A minibinder for a Clp protease subunit

A protein surface that mixes hydrocarbon with polar groups poses a double problem. A partner has to fit the nonpolar side chains closely while compensating any hydroxyl or backbone group that it deprives of water. The site considered here, on the ATP-dependent Clp protease proteolytic subunit from Mucilaginibacter, spreads such a mixture across helices, strands and loops. All structures and outcomes are computed rather than measured, with changes in binding reflecting how a model judges each variant's interface.

The target sequence, which may be one domain of the protein: MKIYLYDTETDCIGSGSLSSAYVKSQLDAAAGADVAVHISSVGGSAFDAIAIYDLLKKYPGNVTTYIDALAASAASVVAMAGGKIVMSKYALLMIHKPMVGSGGNADELLKDVQMLNVVQSRLAQIYMDKSGLDGVTVNSLINSVTWMTAGNLNSEPVVSSLHQSKFRPQWQVSFHYNDCSCEFL

The starting binder, 63 residues long: SSSDDDDDDTRFLVATNFLAMAAARGDRETARRILRSIKEQLPDREVPEFRLPNGRVVTLEEQ

A model of the two together, with the target as the first chain:
Amino acid sequence: MKIYLYDTETDCIGSGSLSSAYVKSQLDAAAGADVAVHISSVGGSAFDAIAIYDLLKKYPGNVTTYIDALAASAASVVAMAGGKIVMSKYALLMIHKPMVGSGGNADELLKDVQMLNVVQSRLAQIYMDKSGLDGVTVNSLINSVTWMTAGNLNSEPVVSSLHQSKFRPQWQVSFHYNDCSCEFL
Amino acid sequence: SSSDDDDDDTRFLVATNFLAMAAARGDRETARRILRSIKEQLPDREVPEFRLPNGRVVTLEEQ
Repeated sequence: MKIYLYDTETDCIGSGSLSSAYVKSQLDAAAGADVAVHISSVGGSAFDAIAIYDLLKKYPGNVTTYIDALAASAASVVAMAGGKIVMSKYALLMIHKPMVGSGGNADELLKDVQMLNVVQSRLAQIYMDKSGLDGVTVNSLINSVTWMTAGNLNSEPVVSSLHQSKFRPQWQVSFHYNDCSCEFL
Repeated sequence: SSSDDDDDDTRFLVATNFLAMAAARGDRETARRILRSIKEQLPDREVPEFRLPNGRVVTLEEQ
């Protein structure tokens, strides 16, 4: 069974066919059969990404995640849930700090900081489990914000050849924090 | 306990992508830490060559 988590003009991780509720309904329909989760997304809701991650991890069938073009932010968390991860030759995996839009008095802002720290700690553990890297190394990567452009891809990124892709790198590739404003990553 | 041998392909894939990310941002020290970890944990894998923005190769040897 195939599940597609591809961004649309209106939907990213956490909405529409990329929501945890939709993924749950698809997993229920798969009824323990092997599942392929195909990902092409800039991210979205961190809470939905963690929920999807947990749904996929507790699913009794084999789960393979496919990074078809991009798994960034919350989408990278979902990609980590695969028992096996397959990347297209030119696909990108990107991580950065969780973020939230916040306002209010000092006490309310401090609560948002505490929440972001808990989310980052959870994400760091997921990345450590899948990479085998230590916490210092993973947190160094999470703490860096990188926006990819064609200039940043002048040297071809080296990716696994486990899955061959016919995608060509975009010369002017950029992604932004988009209208999916519930994104913590 | 943590990982076992049936995750080695996944570990290599994720770690080499994180190495590429560190290298692309010019973080030589983080890139070298990742390379060292891959070679220690997955010694029978061929690690591709990664370059810093200044053109230097990420290596555990001094250059």

The binder's first helix supplies most of the starting contacts. Its Thr10 and Leu13 lie against target Ile85, Val14 meets target Met80, and Phe18 and Met21 sit by target Ile95 and Leu141. Binder Arg25 hydrogen-bonds to target Ser140 and Ser144, while the second helix contributes Thr30, Ile34 and Gln41. Each step makes substitutions in the best design so far, called the template, and is compared with it.

The model suggests that the first step, Ser3Asp, Thr10Asp, Val14Ile and Ala15Leu, leaves affinity about where it was. Asp10 bonds to the backbone of target Ile85 instead of Gly83, Ile14 adds contact with Ile85, and Leu15 rests on target Ser131 and Leu133. Position 3 stays free. The binder shifts and its Gln41 loses a hydrogen bond, so gains and losses may cancel. The template is unchanged.

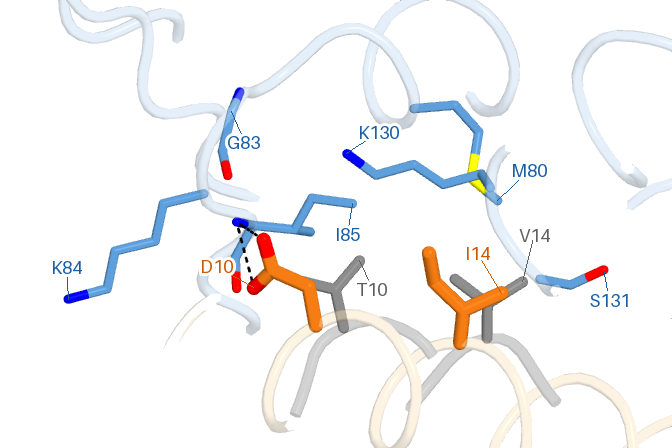
Val14Ile and Thr10Asp, with old side chains in gray, new ones in orange, and target residues including Met80, Gly83 and Ile85 in blue. The close-ups each come from a single predicted structure, whose polar contacts are dashed; the discussion ignores those that don't recur across predictions.

Under Asp7Gln, Val14Trp, Arg25Tyr and Thr30Ser, predicted affinity goes down, and no reliable bound arrangement emerges. Val14 normally fits among target Met80, Lys130 and Ser131, where an indole may be too bulky. The polar contacts of binder Arg25 are also at stake, however, so the cause remains open.

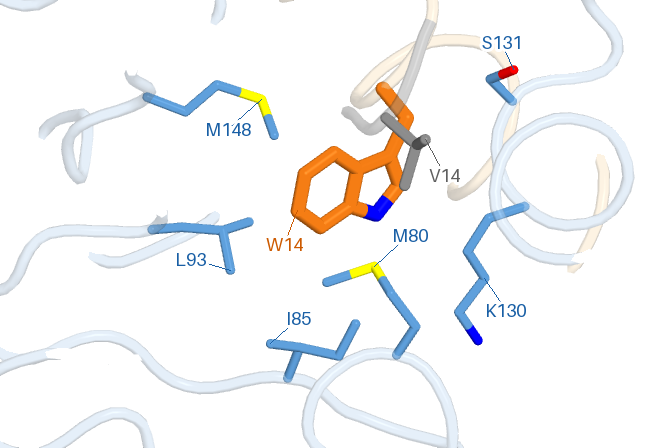
Val14Trp beside target Met80, Ile85, Lys130 and Ser131.

The Asp7Glu variant's computed affinity increases, and it becomes the template. On the first helix, Asp7 only grazes target Gly83, and the longer glutamate, with the same charge, finds no lasting partner. The contacts do not explain the gain.

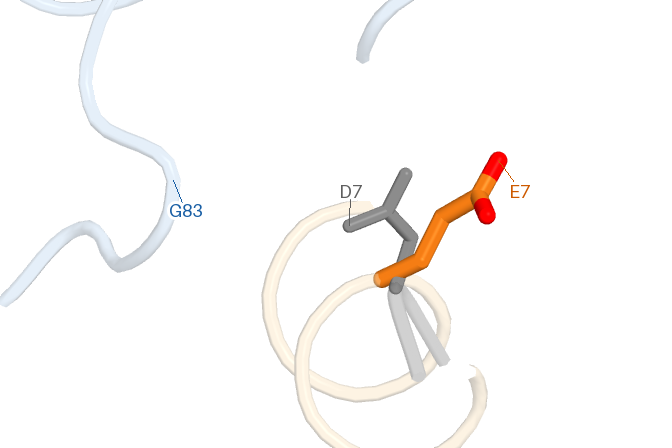
Asp7Glu with target Gly83.

The pairing of Thr10Ser and Ala20Gly seems to help modelled binding, and both are carried forward. In the template, Thr10 leans on target Ile85 and Lys130. Serine, lacking the methyl group, stays against Ile85 and hydrogen-bonds to its backbone. Position 20 has no steady partner in either form. The binder resettles, with its Asp27 and Thr30 now bonding to target Ser140. Smaller side chains may let the helix seat better, though neither substitution is tested alone.

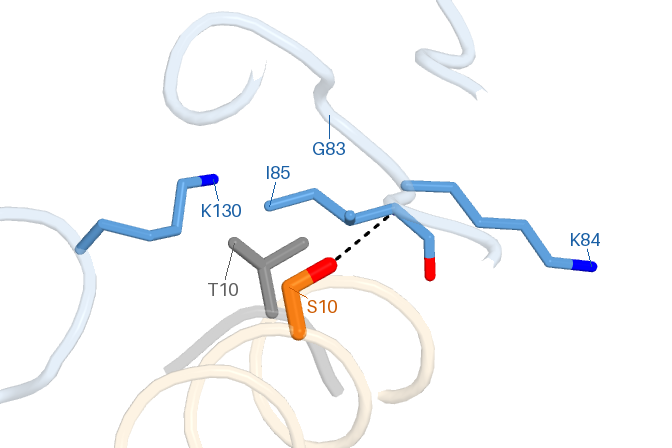
Thr10Ser near target Gly83, Lys84, Ile85 and Lys130.

Asn17Arg with Ala24Lys is a large predicted regression from the template. Asn17 lies against target Met87 and Leu93, whereas Ala24 has no regular contact. The variant cannot be placed with confidence. A long, charged arginine plausibly suits those nonpolar strand residues poorly, but the lysine may share the blame.

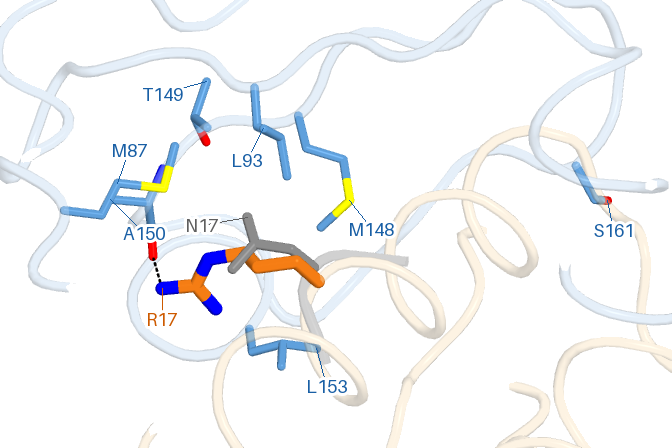
Asn17Arg among target Met87, Leu93, Met148 and Leu153.

The model suggests that Glu7Val and Asp27His leave affinity essentially unaltered, so neither is kept. Position 7 only brushes target Gly83 either way. In the binder's loop, His27 exchanges aspartate's hydrogen bond to target Ser140 for packing against Ser144. As the binder shifts, its Thr30 also goes from bonding with Ser140 to simply touching it, which suggests that these polar links are replaceable.

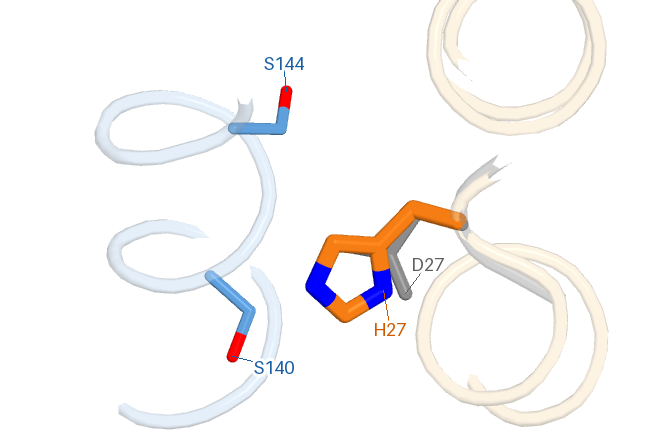
Asp27His by target Ser140 and Ser144, with the old binder superimposed on the new pose.

Under Phe18Asp, predicted affinity falls sharply. From the first helix, the phenyl ring contacts target Ile95, Tyr127, Ser131, Leu133 and Leu141, and without it no dependable complex is found. Aspartate removes a broad nonpolar surface and would put a charge in largely hydrophobic surroundings, where shedding its water is likely to be costly.

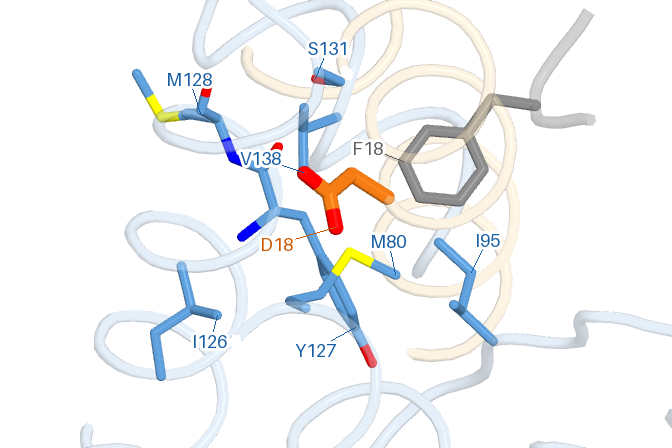
Phe18Asp overlaid on the earlier pose, with target Met80, Ile95, Tyr127 and Ser131.

The Phe18Trp variant's modelled affinity decreases. Tryptophan retains most of phenylalanine's neighbours, giving up target Leu133 and reaching Met80 and Thr146. But the binder moves, and its Leu13 leaves target Ile85 and Met87 for Met148. A new salt bridge from binder Glu7 to target Lys57 does not compensate. The pocket appears to accept the larger ring only by displacing the helix.

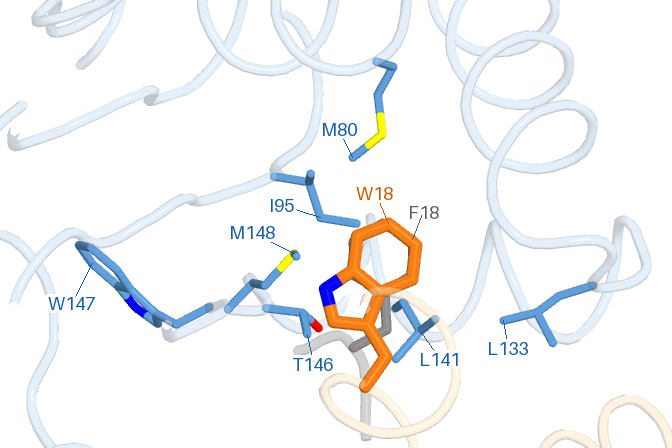
Phe18Trp among target Met80, Ile95, Leu133, Leu141 and Thr146.

Ser10Met seems to hurt predicted binding. Methionine touches target Ile85 and Lys130, but serine's hydrogen bond to the Ile85 backbone disappears. The binder shifts, its Asp6 gaining a salt bridge to target Lys84 and its Asp27 losing the bond to target Ser140. A small hydrogen-bonding side chain probably serves this strand better than a long nonpolar one.

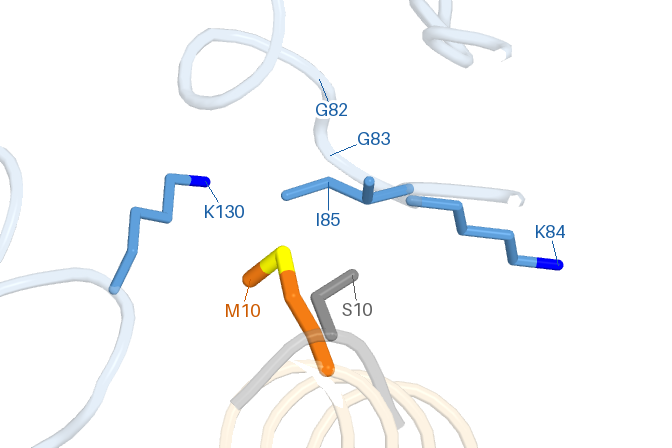
Ser10Met beside target Lys84, Ile85 and Lys130.

Arg25Ala is a large computed improvement and gives a new template. By this stage Arg25, on the first helix, has lost its original hydrogen bonds and merely rests on target Ser144. Alanine keeps that contact and adds target Met148. Nearby, binder Asp27 transfers its hydrogen bond from target Ser140 to Ser144. The likely inference is that a methyl group permits a snug fit where a long, flexible cation has been giving little in return for its bulk.

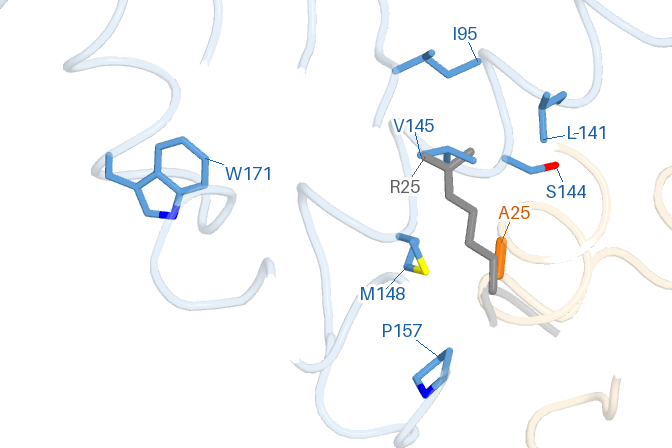
Arg25Ala with target Leu141, Ser144, Val145 and Met148.

The model suggests that Asn54Asp leaves affinity where it was. Neither the amide nor the carboxylate at this binder loop position engages the target steadily, so the added charge presumably faces solvent. The template stands.

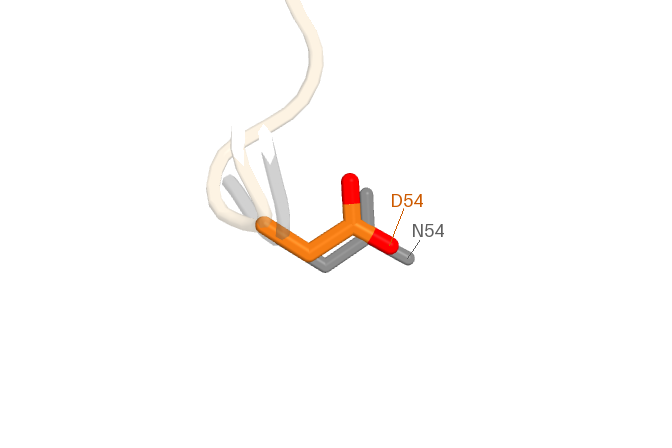
Asn54Asp, with no target residue near enough to be drawn.

Under Thr30Leu and Pro53Asn, expected affinity goes down. On the second helix, Leu30 keeps threonine's contacts with target Ser140 and Leu141 and adds Thr137, while Asn53 brings a previously free loop position just within reach of target Val158. Binder Asp27, however, no longer packs against target Ser144. Leucine may crowd that corner, or losing proline may loosen the loop.

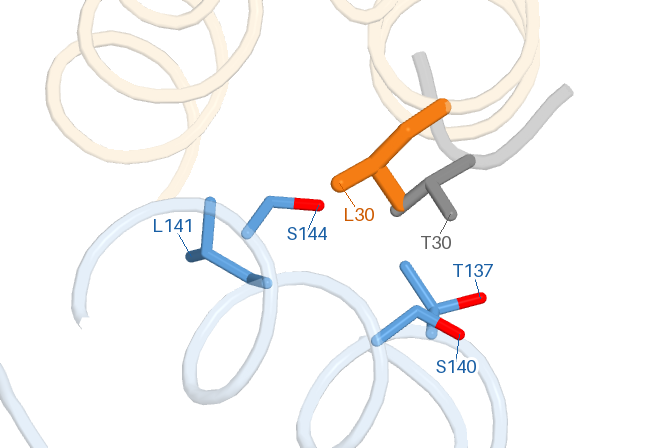
Thr30Leu against target Thr137, Ser140, Leu141 and Ser144.

For the variant bearing Asn17His, Met21Ile, Ala22Leu and Asp27Arg, predicted affinity decreases greatly, and the binding geometry becomes uncertain. In the template, Met21 extends over target Leu93, Met94, Ile95 and Val145, Ala22 skims target Leu141, and Asp27 bonds to target Ser144. Branching at 21, extra bulk at 17 or 22, or charge reversal at 27 could each spoil the fit.

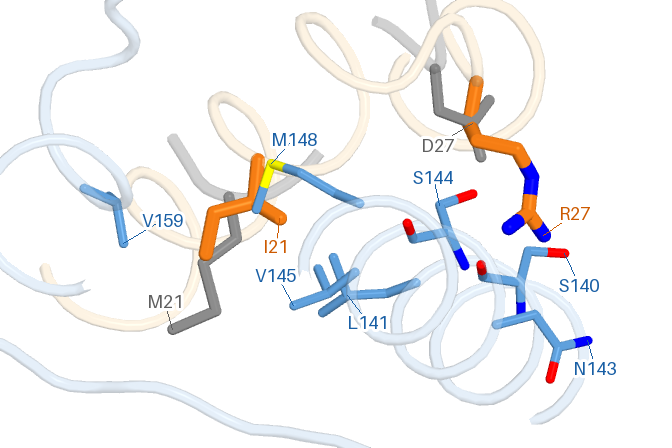
Met21Ile and Asp27Arg overlaid on the earlier pose, with target Ser140, Leu141, Ser144 and Val145.

The combination of Arg11Gln, Gly20Ala, Ala24Pro and Gln41His seems to hurt computed binding badly. Gln11 preserves contact with target Ser131 and Ala20 gains target Leu153, but His41 loses glutamine's hydrogen bond to the target Gly132 backbone. Position 24 trades a faint contact with target Met148 for one with Pro157 as the binder shifts. Proline lacks the amide hydrogen that a helix uses, making it a reasonable suspect, though an unproven one.

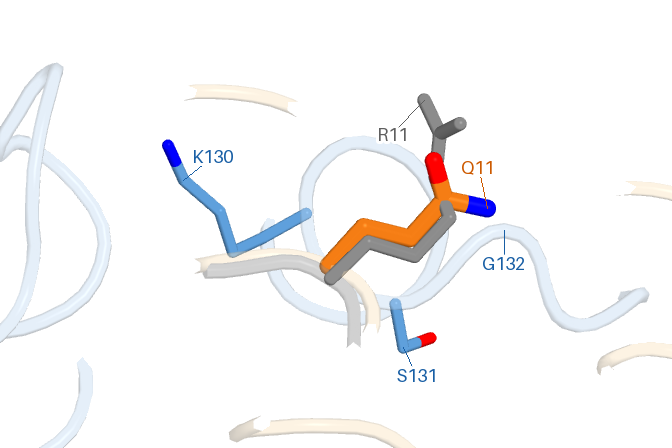
Arg11Gln near target Lys130, Ser131 and Gly132.

Arg11Pro, Phe18Trp, Ala22Glu and Pro53Leu together are a severe predicted regression, with no trustworthy placement of the binder. Tryptophan at 18 is already unfavorable alone in an earlier template. In addition, proline may distort the first helix where Arg11 meets target Ser131, and Glu22 would bring a charge close to target Leu141. Pro53 has no steady contact to lose.

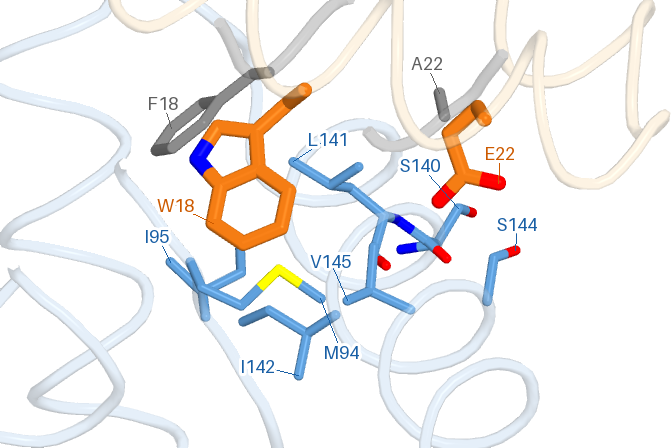
Phe18Trp and Ala22Glu overlaid on the earlier pose, with target Ile95, Leu141 and Val145.

The model suggests that Ser2Asp, Glu7Phe, Ala15Leu and Leu52Tyr leave affinity higher than before, and all four enter the template. Positions 2 and 52 remain unengaged, and position 7 still only grazes target Gly83. Where Ala15 scarcely reaches target Ser131, leucine covers both Ser131 and Leu133. Binder Arg11 gains hydrogen bonds to the target backbone at Asp129 and Lys130, and Ala24 meets target Met148, although Val14 and Phe18 lose some packing. Leu15 is an attractive explanation, but it also appears in the neutral first step, so any benefit may depend on context.

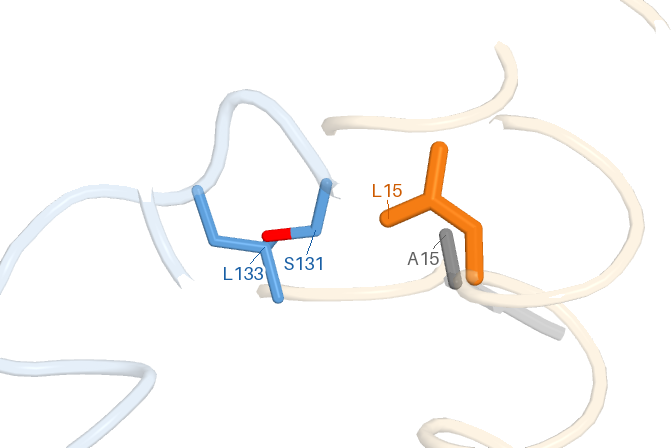
Ala15Leu beside target Ser131 and Leu133.

With Leu15Gln and Met21Trp, the variant's modelled affinity decreases. Gln15 bonds to the backbone of target Ser131 but gives up Leu133. Trp21 bonds to the backbone of target Leu93 and reaches Met148 and Trp171, while losing methionine's packing against Leu93 and Ile95. The new interactions apparently fail to repay the lost nonpolar fit, though the two substitutions cannot be separated.

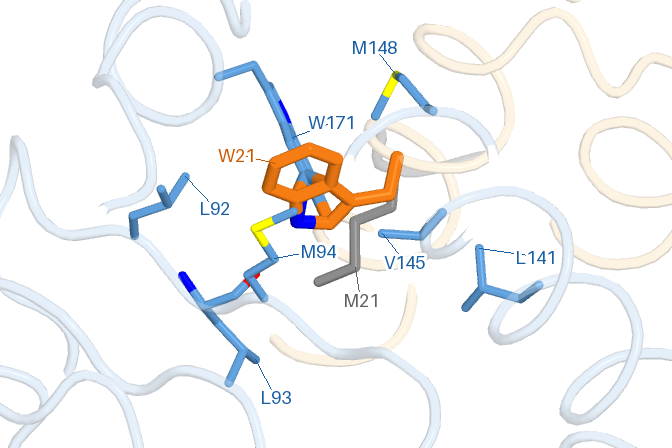
Met21Trp among target Leu93, Met94, Val145, Met148 and Trp171.

For the variant with Val14Glu, Asp27His, Gln41Tyr and Pro53Gln, predicted affinity drops steeply, and no convincing complex results. Glu14 would set a carboxylate where valine meets target Met80. The hydrogen bonds from Asp27 to target Ser144 and from Gln41 to the target Ser131 backbone are also at risk, while Pro53 has no regular partner. Burial of charge at 14 is a plausible cause, but it is not isolated.

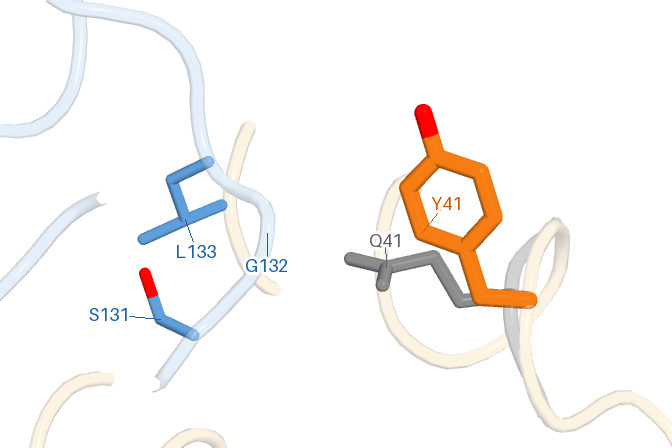
Gln41Tyr overlaid on the earlier pose, with target Ser131, Gly132 and Leu133.

The best design is the template formed at the sixteenth step, and it is predicted to bind far better than the start. Its net substitutions are Ser2Asp, Asp7Phe, Thr10Ser, Ala15Leu, Ala20Gly, Arg25Ala and Leu52Tyr.

Its sequence: SDSDDDFDDSRFLVLTNFLGMAAAAGDRETARRILRSIKEQLPDREVPEFRYPNGRVVTLEEQ

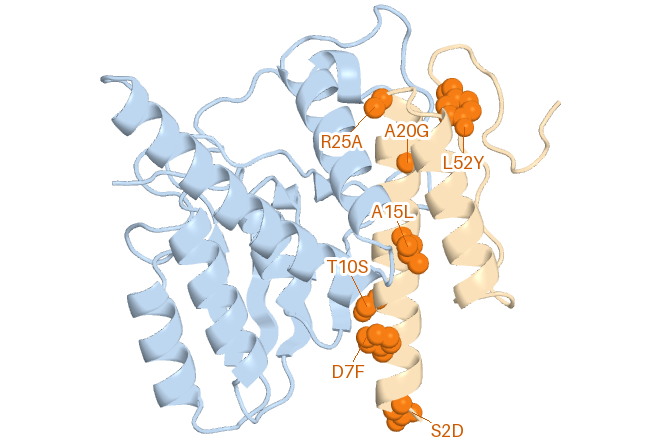
The whole final complex, with the target in pale blue, the binder in pale orange, and side chains that differ from the start as orange spheres.

For this target, the predictions favor a helix with a closely fitted, mostly nonpolar face. Binder position 18 has the clearest requirement, preferring phenylalanine to both the larger tryptophan and the charged aspartate among target Ile95, Tyr127 and Leu141. Around it, the best design uses the moderately sized Leu13, Val14, Leu15 and Met21 and the neutral Asn17, with Thr30 and Ile34 in support from the second helix, although these choices are not tested singly. Small residues are favored toward the ends of the face: serine at 10, bonded to the target Ile85 backbone, and especially alanine at 25, against target Ser144 and Met148. At the rim, binder Arg11 and Gln41 bond to the target's backbone, and Asp27 to target Ser144.

The predictions argue against charge in the nonpolar center and long side chains at 10 or 25. Less directly, they disfavor tryptophan at 14 or 21 and proline in the first helix. Added bulk is best avoided wherever it gains new contacts by disturbing those already in place.